Recognition of a bacterial GTP cyclohydrolase 1 by a minibinder

A tyrosine on an accessible β-strand marks the site considered here on bacterial GTP cyclohydrolase 1. An arginine-rich loop leads into this strand, and helices flank it. The binder has 72 residues. Every structure and every change in binding described below comes from computation rather than measurement.

Target sequence: MDRERIAAAVAEILRAIGEDPDRPDLRRTPRRVADLFAEMFGGLAIDPRTYLAGALPEEHGELVVIHDVTVRSMCEHHLVPMVGLAHVAYLPAGRIAGFDRIVKVVDAYARRPQIQERLTRQVADTIDEMLSPAGVAVRFELEHMCMTIRGSRRPGSRVVTTAYRGVFRDDPAWRAEFHAALE

Starting binder: SMPLEVEGYPGATLGHYVDDNGNLVFEFAWKSDDGFVYQFYPLLDDYDPDSDEQFLKFQQEAIEYVLEYLNN

Computed backbone of the complex, before any changes:
């Protein structure tokens, strides 16, 4: 991540909108934005599959549910935040991972320029690939700030995306079990 | 709900309901092979349920909002 290049670009954005990036109240803004972008885009340098590479053997197990995972991501259309919650479940059939590892997978994909549908599928595909579960269910519930701040639209608009693999794709009873676990 | 023709989203629908706060909410729904996409667009505090003109205007706004999201 080239923070100095980002800071220089932010100073140019300030000039282009008619501001003075050298005025006292803005002189720190280019660097502050560069630091924010380093945080929000740190997932570009991470292969999220690595968090699950050390998973432990598990022939069978109970449904694993990790819910209410805080998500902060950047919509690639306008580089504006989309924020909310992710919920992840899988039915172990070969490998298991710690809850913190599942959260790190979500975080690593979220910390990129994203489309919510792609983010949802990437998390599901990574868990499916790396843990070989009987099924995966992923749900994202995000508010898109570009939609919230556009004047006539009200706060509270949200987008829900889901991705299902294995038993969750094929069996409505397993989807109902996932939904019930989130209540 | 009604069919909503969107390139890449066969079988998508647009519905509506009034939420617990009395707001008109348009609901886009699409079922893919392996998941769902829902989009909720709550539009008004001042919705007049007797105004067909107002409903059609807000329905068109909801459609445009959904298309902007899906085509970005």
């Amino acid at each position: 991540m080239d923070r100095e290049r980002i800071a220089a670009a932010v100073a140019e954005i300030l000039r282009a909108i008619g501001e003075d990036p050298d005025r006292p109240d803005l002189r720190r803004t280019p660097r502050r934005v560069a630091d924010l972008f380093a945080e929000m885009f740190g997932g570009l340098a991470i292969d999220p599959r690595t968090y699950l590479a050390g998973a432990l053997p598990e022939e069978h197990g109970e449904l694993v549910v990790i819910h209410d995972v805080t998500v902060r991501s950047m919509c690639e259309h306008h580089l504006v935040p989309m924020v909310g919650l992710a919920h992840v479940a899988y039915l172990p059939a070969g490998r298991i991972a710690g809850f913190d590892r599942i959260v790190k997978v979500v975080d690593a994909y979220a910390r990129r320029p994203q489309i919510q549908e792609r983010l949802t599928r990437q998390v599901a595909d990574t868990i499916d690939e790396m843990l070989s579960p009987a099924g995966v269910a992923v749900r994202f519930e995000l508010e898109h700030m570009c939609m919230t701040i556009r004047g006539s639209r009200r706060p509270g608009s949200r987008v829900v995306t889901t991705a299902y693999r294995g038993v969750f794709r094929d069996d409505p009873a397993w989807r109902a079990e996932f939904h019930a676990a989130l209540e | 709900s009604m069919p909503l023709e969107v390139e890449g989203y066969p079988g998508a629908t647009l519905g509506h309901y009034v939420d617990d706060n009395g707001n008109l909410v348009f609901e886009f729904a699409w079922k893919s092979d392996d998941g769902f996409v829902y989009q909720f667009y709550p539009l008004l505090d001042d919705y007049d349920p007797d105004s067909d003109e107002q409903f059609l205007k807000f329905q068109q706004e909801a459609i445009e909002y959904v298309l902007e999201y899906l085509n970005n």

Initially, binder residues Phe36, Tyr38 and Phe40, in the third strand, form backbone hydrogen bonds with target Thr162, Val160 and Arg158, while the binder's helix lies against target Met147. Each design is made from, and compared with, the reference: the best binder so far, beginning with this one. All mutations are in the binder.

1. The p.Phe36Val variant is dropped, being predicted to bind far worse. Phe36 pairs with the backbone of target Thr162 and rests against target Tyr164, whereas the valine variant cannot be placed reliably. A small branched side chain probably offers too little surface to anchor this end of the strand.

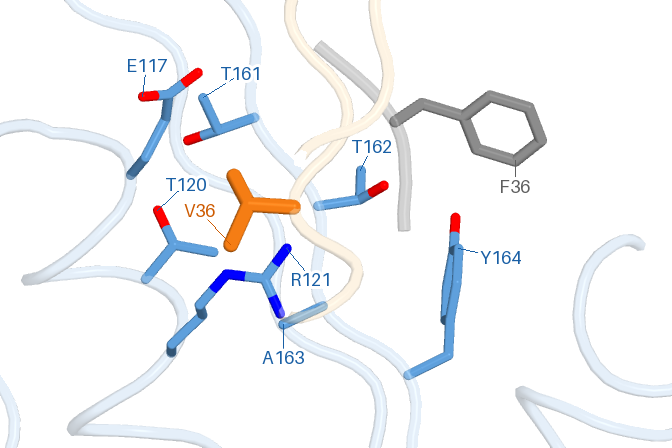
The p.Phe36Val variant laid onto the earlier pose near target Thr162 and Tyr164, with the old side chain gray, the new one orange and target residues blue. Each close-up shows one of several predicted models, with close polar atoms joined by dashes; the description keeps to bonds found in a majority of the models.

2. What p.Phe40Tyr/p.Asn72Gln produces is essentially unaltered predicted binding, and the reference stands. Tyr40 keeps the strand's contacts with target Arg158 and also reaches Val160. At the binder's C-terminus, Gln72 hydrogen-bonds to target His77 through its side chain, where Asn72 used its backbone. Binder Ser32 loses its hydrogen bond to target Arg121.

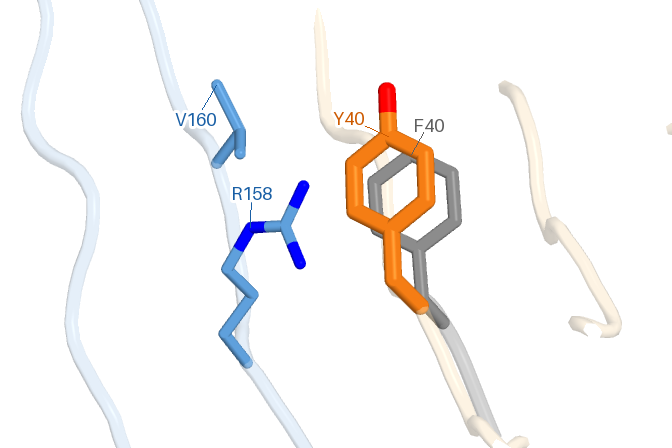
The p.Phe40Tyr mutation beside target Arg158 and Val160.

3. The computed effect of p.Phe40Ile/p.Asn72Gln on binding is a large improvement, and this design becomes the reference. The pose shifts: residue 40 leaves target Arg158 for Val159, and Gln72 touches target His77 without a hydrogen bond. Binder Gly35 replaces Asp34 as the backbone partner of target Tyr164, and binder Phe36 gains target Glu117 and Thr120. The links from binder Ser32 and Asp34 to target Arg121 and Arg165, respectively, disappear. Since design 2 also carries Gln72, the advantage over it lies with isoleucine, whose strand-favoring, branched shape may suit the new alignment.

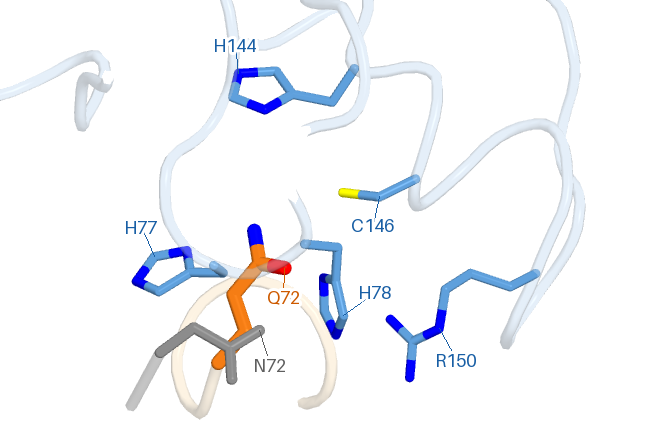
The p.Asn72Gln mutation with target His77, His78, His144, Cys146 and Arg150.

4. According to the prediction, the p.Gln39Leu variant binds far worse than the reference, and it is discarded. Gln39, in mid-strand, pairs with the backbone of target Val160; leucine instead leans on Val159. Binder Asp34 and Phe36 return to their original backbone partners, suggesting that leucine undoes the shifted strand alignment.

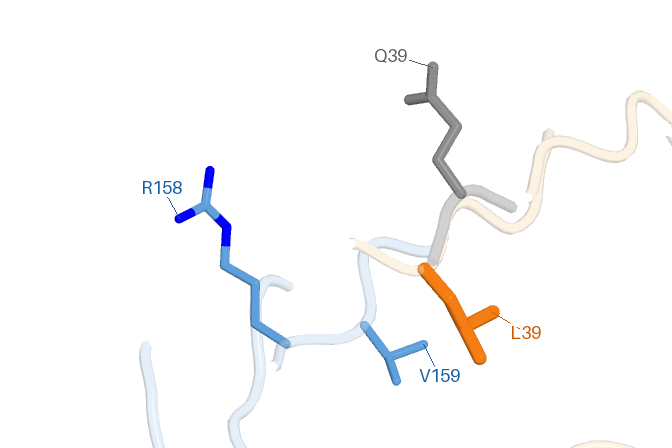
The p.Gln39Leu mutation near target Arg158 and Val159, with the old binder laid onto the new pose.

5. Carrying p.Lys31Glu, the binder is expected to attach more firmly, and the mutation is kept. Lys31, in the second strand, has no lasting target contact, while glutamate forms a salt bridge with target Arg175. Reversing the charge plausibly turns a nearby positive group into a partner.

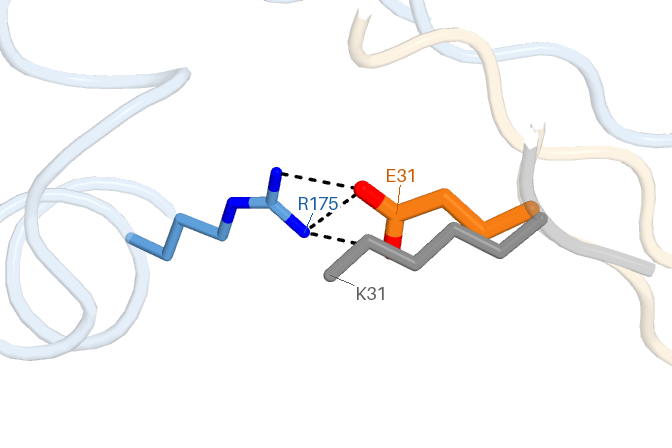
The p.Lys31Glu mutation with target Arg175.

6. The modelled outcome of p.Tyr65Asn for engagement of the target is a loss, so tyrosine stays. From the binder's helix, Tyr65 lies against target Met147, Ser152, Arg154 and Ser157. Asparagine offers only a hydrogen bond to Ser157, and the salt bridge from binder Glu61 to target Arg154 is lost. A short polar group seems a poor substitute for the ring's broad surface.

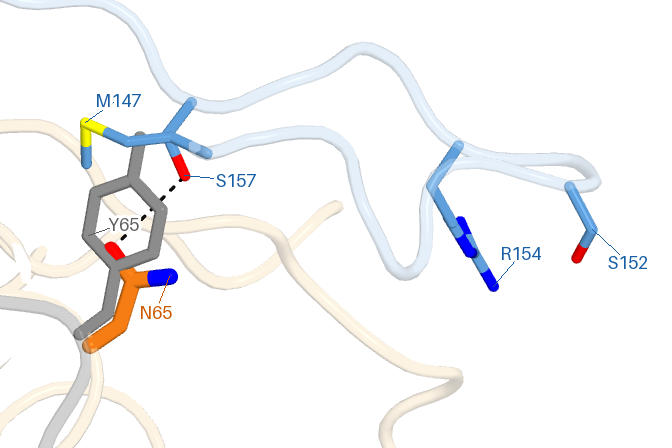
The p.Tyr65Asn mutation among target Met147, Ser152, Arg154 and Ser157.

7. The p.Phe36Asn variant is rejected, with far weaker predicted binding. In the shifted pose, Phe36 sits between a target helix (Glu117, Thr120, Arg121) and the target strand (Thr161 to Ala163). Asparagine retains only Arg121, which loses its salt bridge to binder Asp34. As with valine, the likely shortcoming is too little hydrophobic bulk.

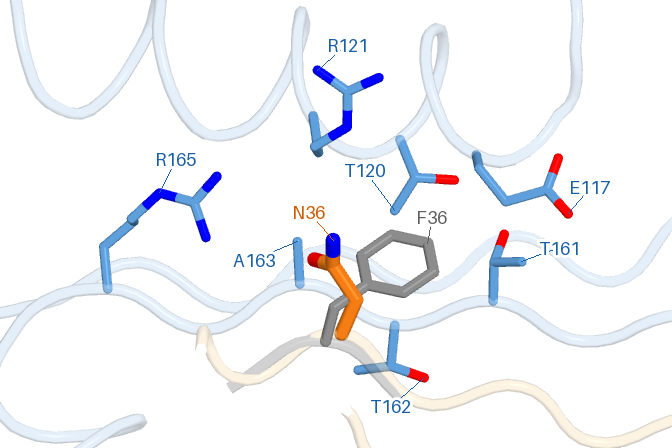
The p.Phe36Asn mutation with target Glu117, Thr120, Arg121 and Thr161 to Ala163.

8. What p.Tyr38Leu produces is much tighter predicted binding, making this the new reference. Tyr38, in the third strand, hydrogen-bonds to target Glu117 and touches Thr161; leucine only grazes these residues and target Val159 and Val160. The contacts do not explain the gain, although a smaller nonpolar side chain might relieve crowding or avoid burying a hydroxyl.

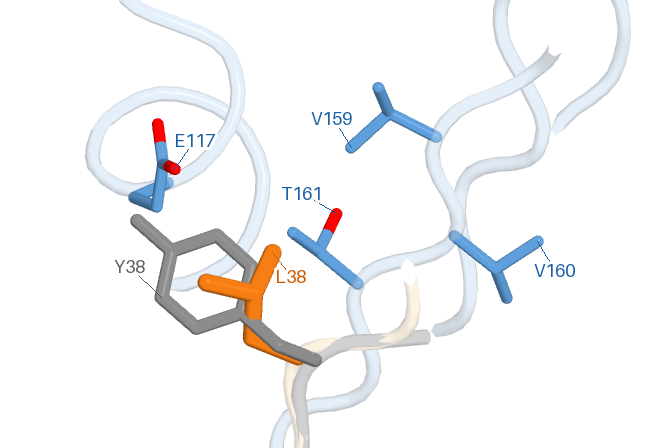
The p.Tyr38Leu mutation near target Glu117 and Val159 to Thr161.

9. The computed effect of p.Val37Thr on binding, judged against the reference, is a reduction, and valine is retained. Both residues pair with the backbone of target Thr162, but threonine loses the contact with target Tyr164. Because the two are similar in shape, trading a methyl for a hydroxyl beside that ring is the probable cost.

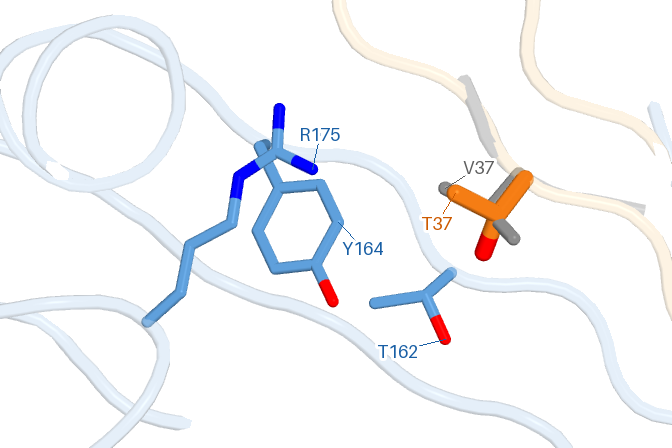
The p.Val37Thr mutation with target Thr162, Tyr164 and Arg175.

10. According to the prediction, p.Val37Leu/p.Leu44Asp binds far worse than the reference, and neither mutation is kept. Residue 37 gives up target Thr162 and Tyr164 for glancing contacts further along the strand. In the following binder loop, Asp44 loses leucine's contact with target Arg154 and forms no steady salt bridge despite its charge. The bridge from binder Glu31 to target Arg175 also breaks. Either mutation, or both, could be responsible.

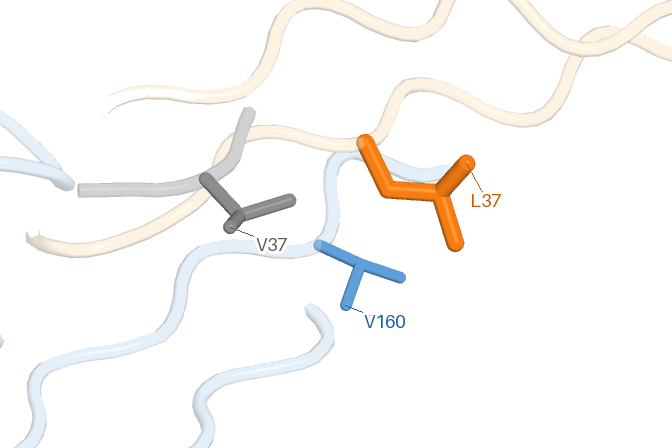
The p.Val37Leu mutation near target Val160, with the old binder laid onto the new pose.

11. Carrying p.Leu44Tyr, the binder is expected to attach about as firmly as before, so the reference is unchanged. Tyrosine merely brushes target Arg154, against which leucine rests. Binder Glu68 gains a salt bridge to target Arg150 while binder Tyr65 loses some loop contacts, changes that may offset each other.

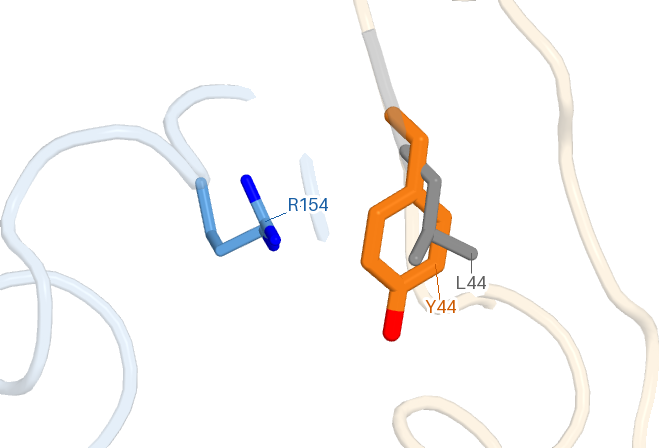
The p.Leu44Tyr mutation beside target Arg154.

12. The modelled outcome of p.Ile40Tyr is a large loss of binding, and isoleucine stays. Ile40 sits against target Val159, whereas tyrosine scarcely reaches Ser157. The pose shifts, and binder Gly35 loses its pairing with target Tyr164. Together with designs 2 and 3, this suggests that an aromatic ring at position 40 fits the starting alignment but not the more favorable one.

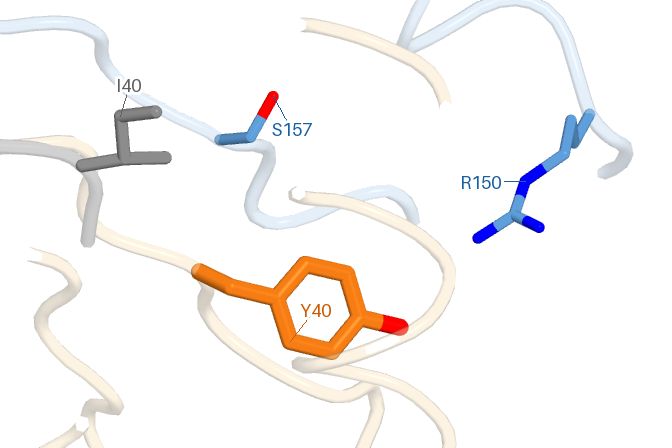
The p.Ile40Tyr mutation near target Arg150 and Ser157, with the old binder laid onto the new pose.

13. The p.Tyr65Asn variant, now made in the Leu38 background, is again dropped for weaker predicted binding. The ring's contacts once more give way to a hydrogen bond with target Ser157. New links from binder Leu43 to target Pro155 and Gly156, and from binder Glu68 to target Arg150, apparently fail to compensate.

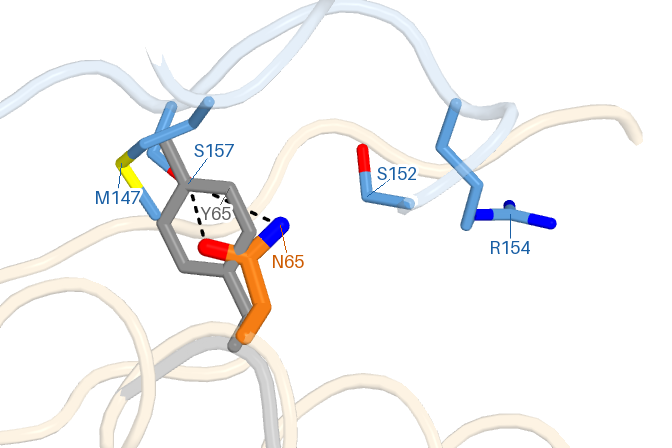
The p.Tyr65Asn mutation with target Met147, Ser152, Arg154 and Ser157.

14. What p.Leu14Phe produces is weaker predicted binding, and it is set aside. Neither side chain at this first-strand position holds a target contact, so no direct interaction explains the result. Binder Tyr65 loses target Ser152 and Arg154, perhaps because the larger residue disturbs the binder's own packing.

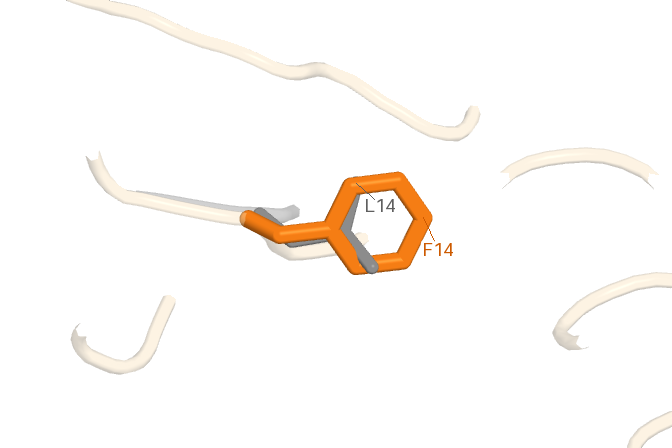
The p.Leu14Phe mutation, with no target residue near enough to be drawn.

15. The computed effect of p.Phe36Trp/p.Tyr41Ala on binding is a large reduction, leaving the reference in place. Tryptophan touches the same target residues as Phe36. Further along the strand, Ala41 keeps the backbone pairing with target Arg158 but loses tyrosine's packing against Arg158 and Val160. Binder Asp34 also loses its salt bridge to target Arg121. Crowding at 36 and lost surface at 41 are both plausible causes, and this design cannot separate them.

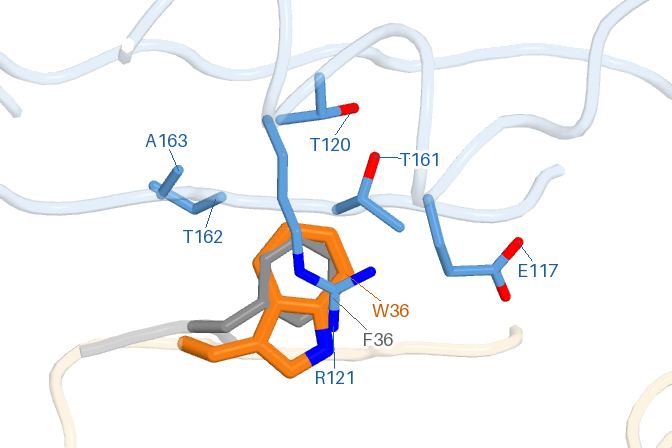
The p.Phe36Trp mutation among target Glu117, Thr120, Arg121 and Thr161 to Ala163.

16. According to the prediction, p.Tyr65Met binds about as well as the reference, and it is not adopted. Methionine replaces tyrosine's broad contact with a light touch on target Met147 and Ser157, while binder Asp45 gains a salt bridge to target Arg154. Set beside asparagine, this suggests that position 65 needs a sizeable, largely nonpolar side chain, though not necessarily a ring.

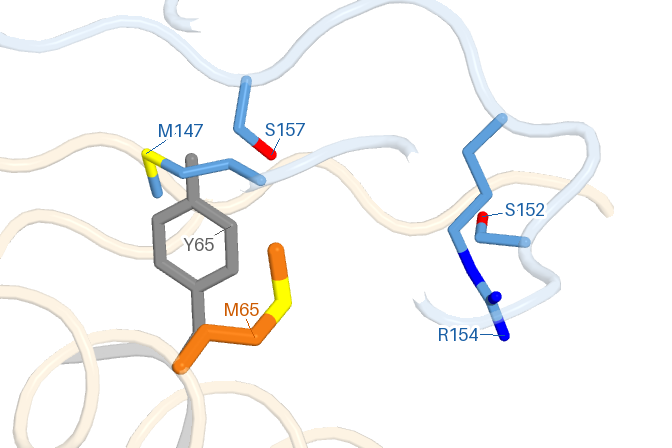
The p.Tyr65Met mutation with target Met147, Ser152, Arg154 and Ser157.

The best binder overall is design 8, which carries p.Lys31Glu/p.Tyr38Leu/p.Phe40Ile/p.Asn72Gln and is predicted to bind far better than the start, with a confidently modelled interface.

Final binder: SMPLEVEGYPGATLGHYVDDNGNLVFEFAWESDDGFVLQIYPLLDDYDPDSDEQFLKFQQEAIEYVLEYLNQ

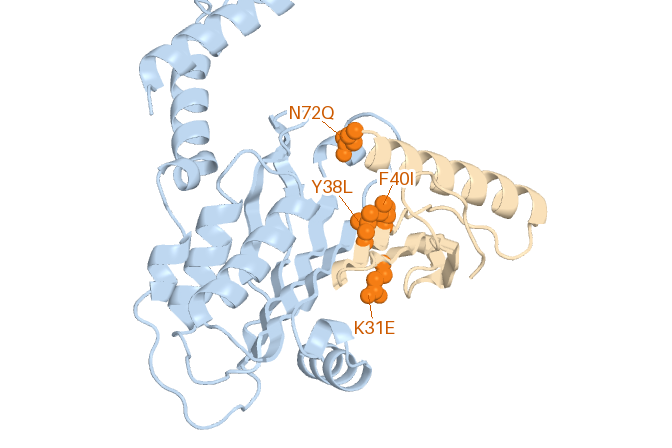
The whole final complex, with the target pale blue, the binder pale orange and side chains that differ from the start as orange spheres.

The predictions favor a binder that extends the target's sheet, pairing binder Gly35, Val37, Gln39 and Tyr41 with target Tyr164, Thr162, Val160 and Arg158. Along that strand they prefer phenylalanine at 36, between the target's helix and strand; valine at 37, against target Tyr164; leucine at 38; glutamine at 39; and isoleucine at 40, against target Val159. Around this core, they favor glutamate at 31 facing target Arg175, and tyrosine or methionine at 65 near target Met147. Binder Asp34 and Glu61 supply further salt bridges to target arginines.

They disfavor small side chains at 36, threonine at 37, tyrosine at 38, leucine at 39, aromatic rings at 40, asparagine at 65 and phenylalanine at 14. Preserving the strand alignment and a close nonpolar fit appears to matter more to predicted binding than simply adding contacts.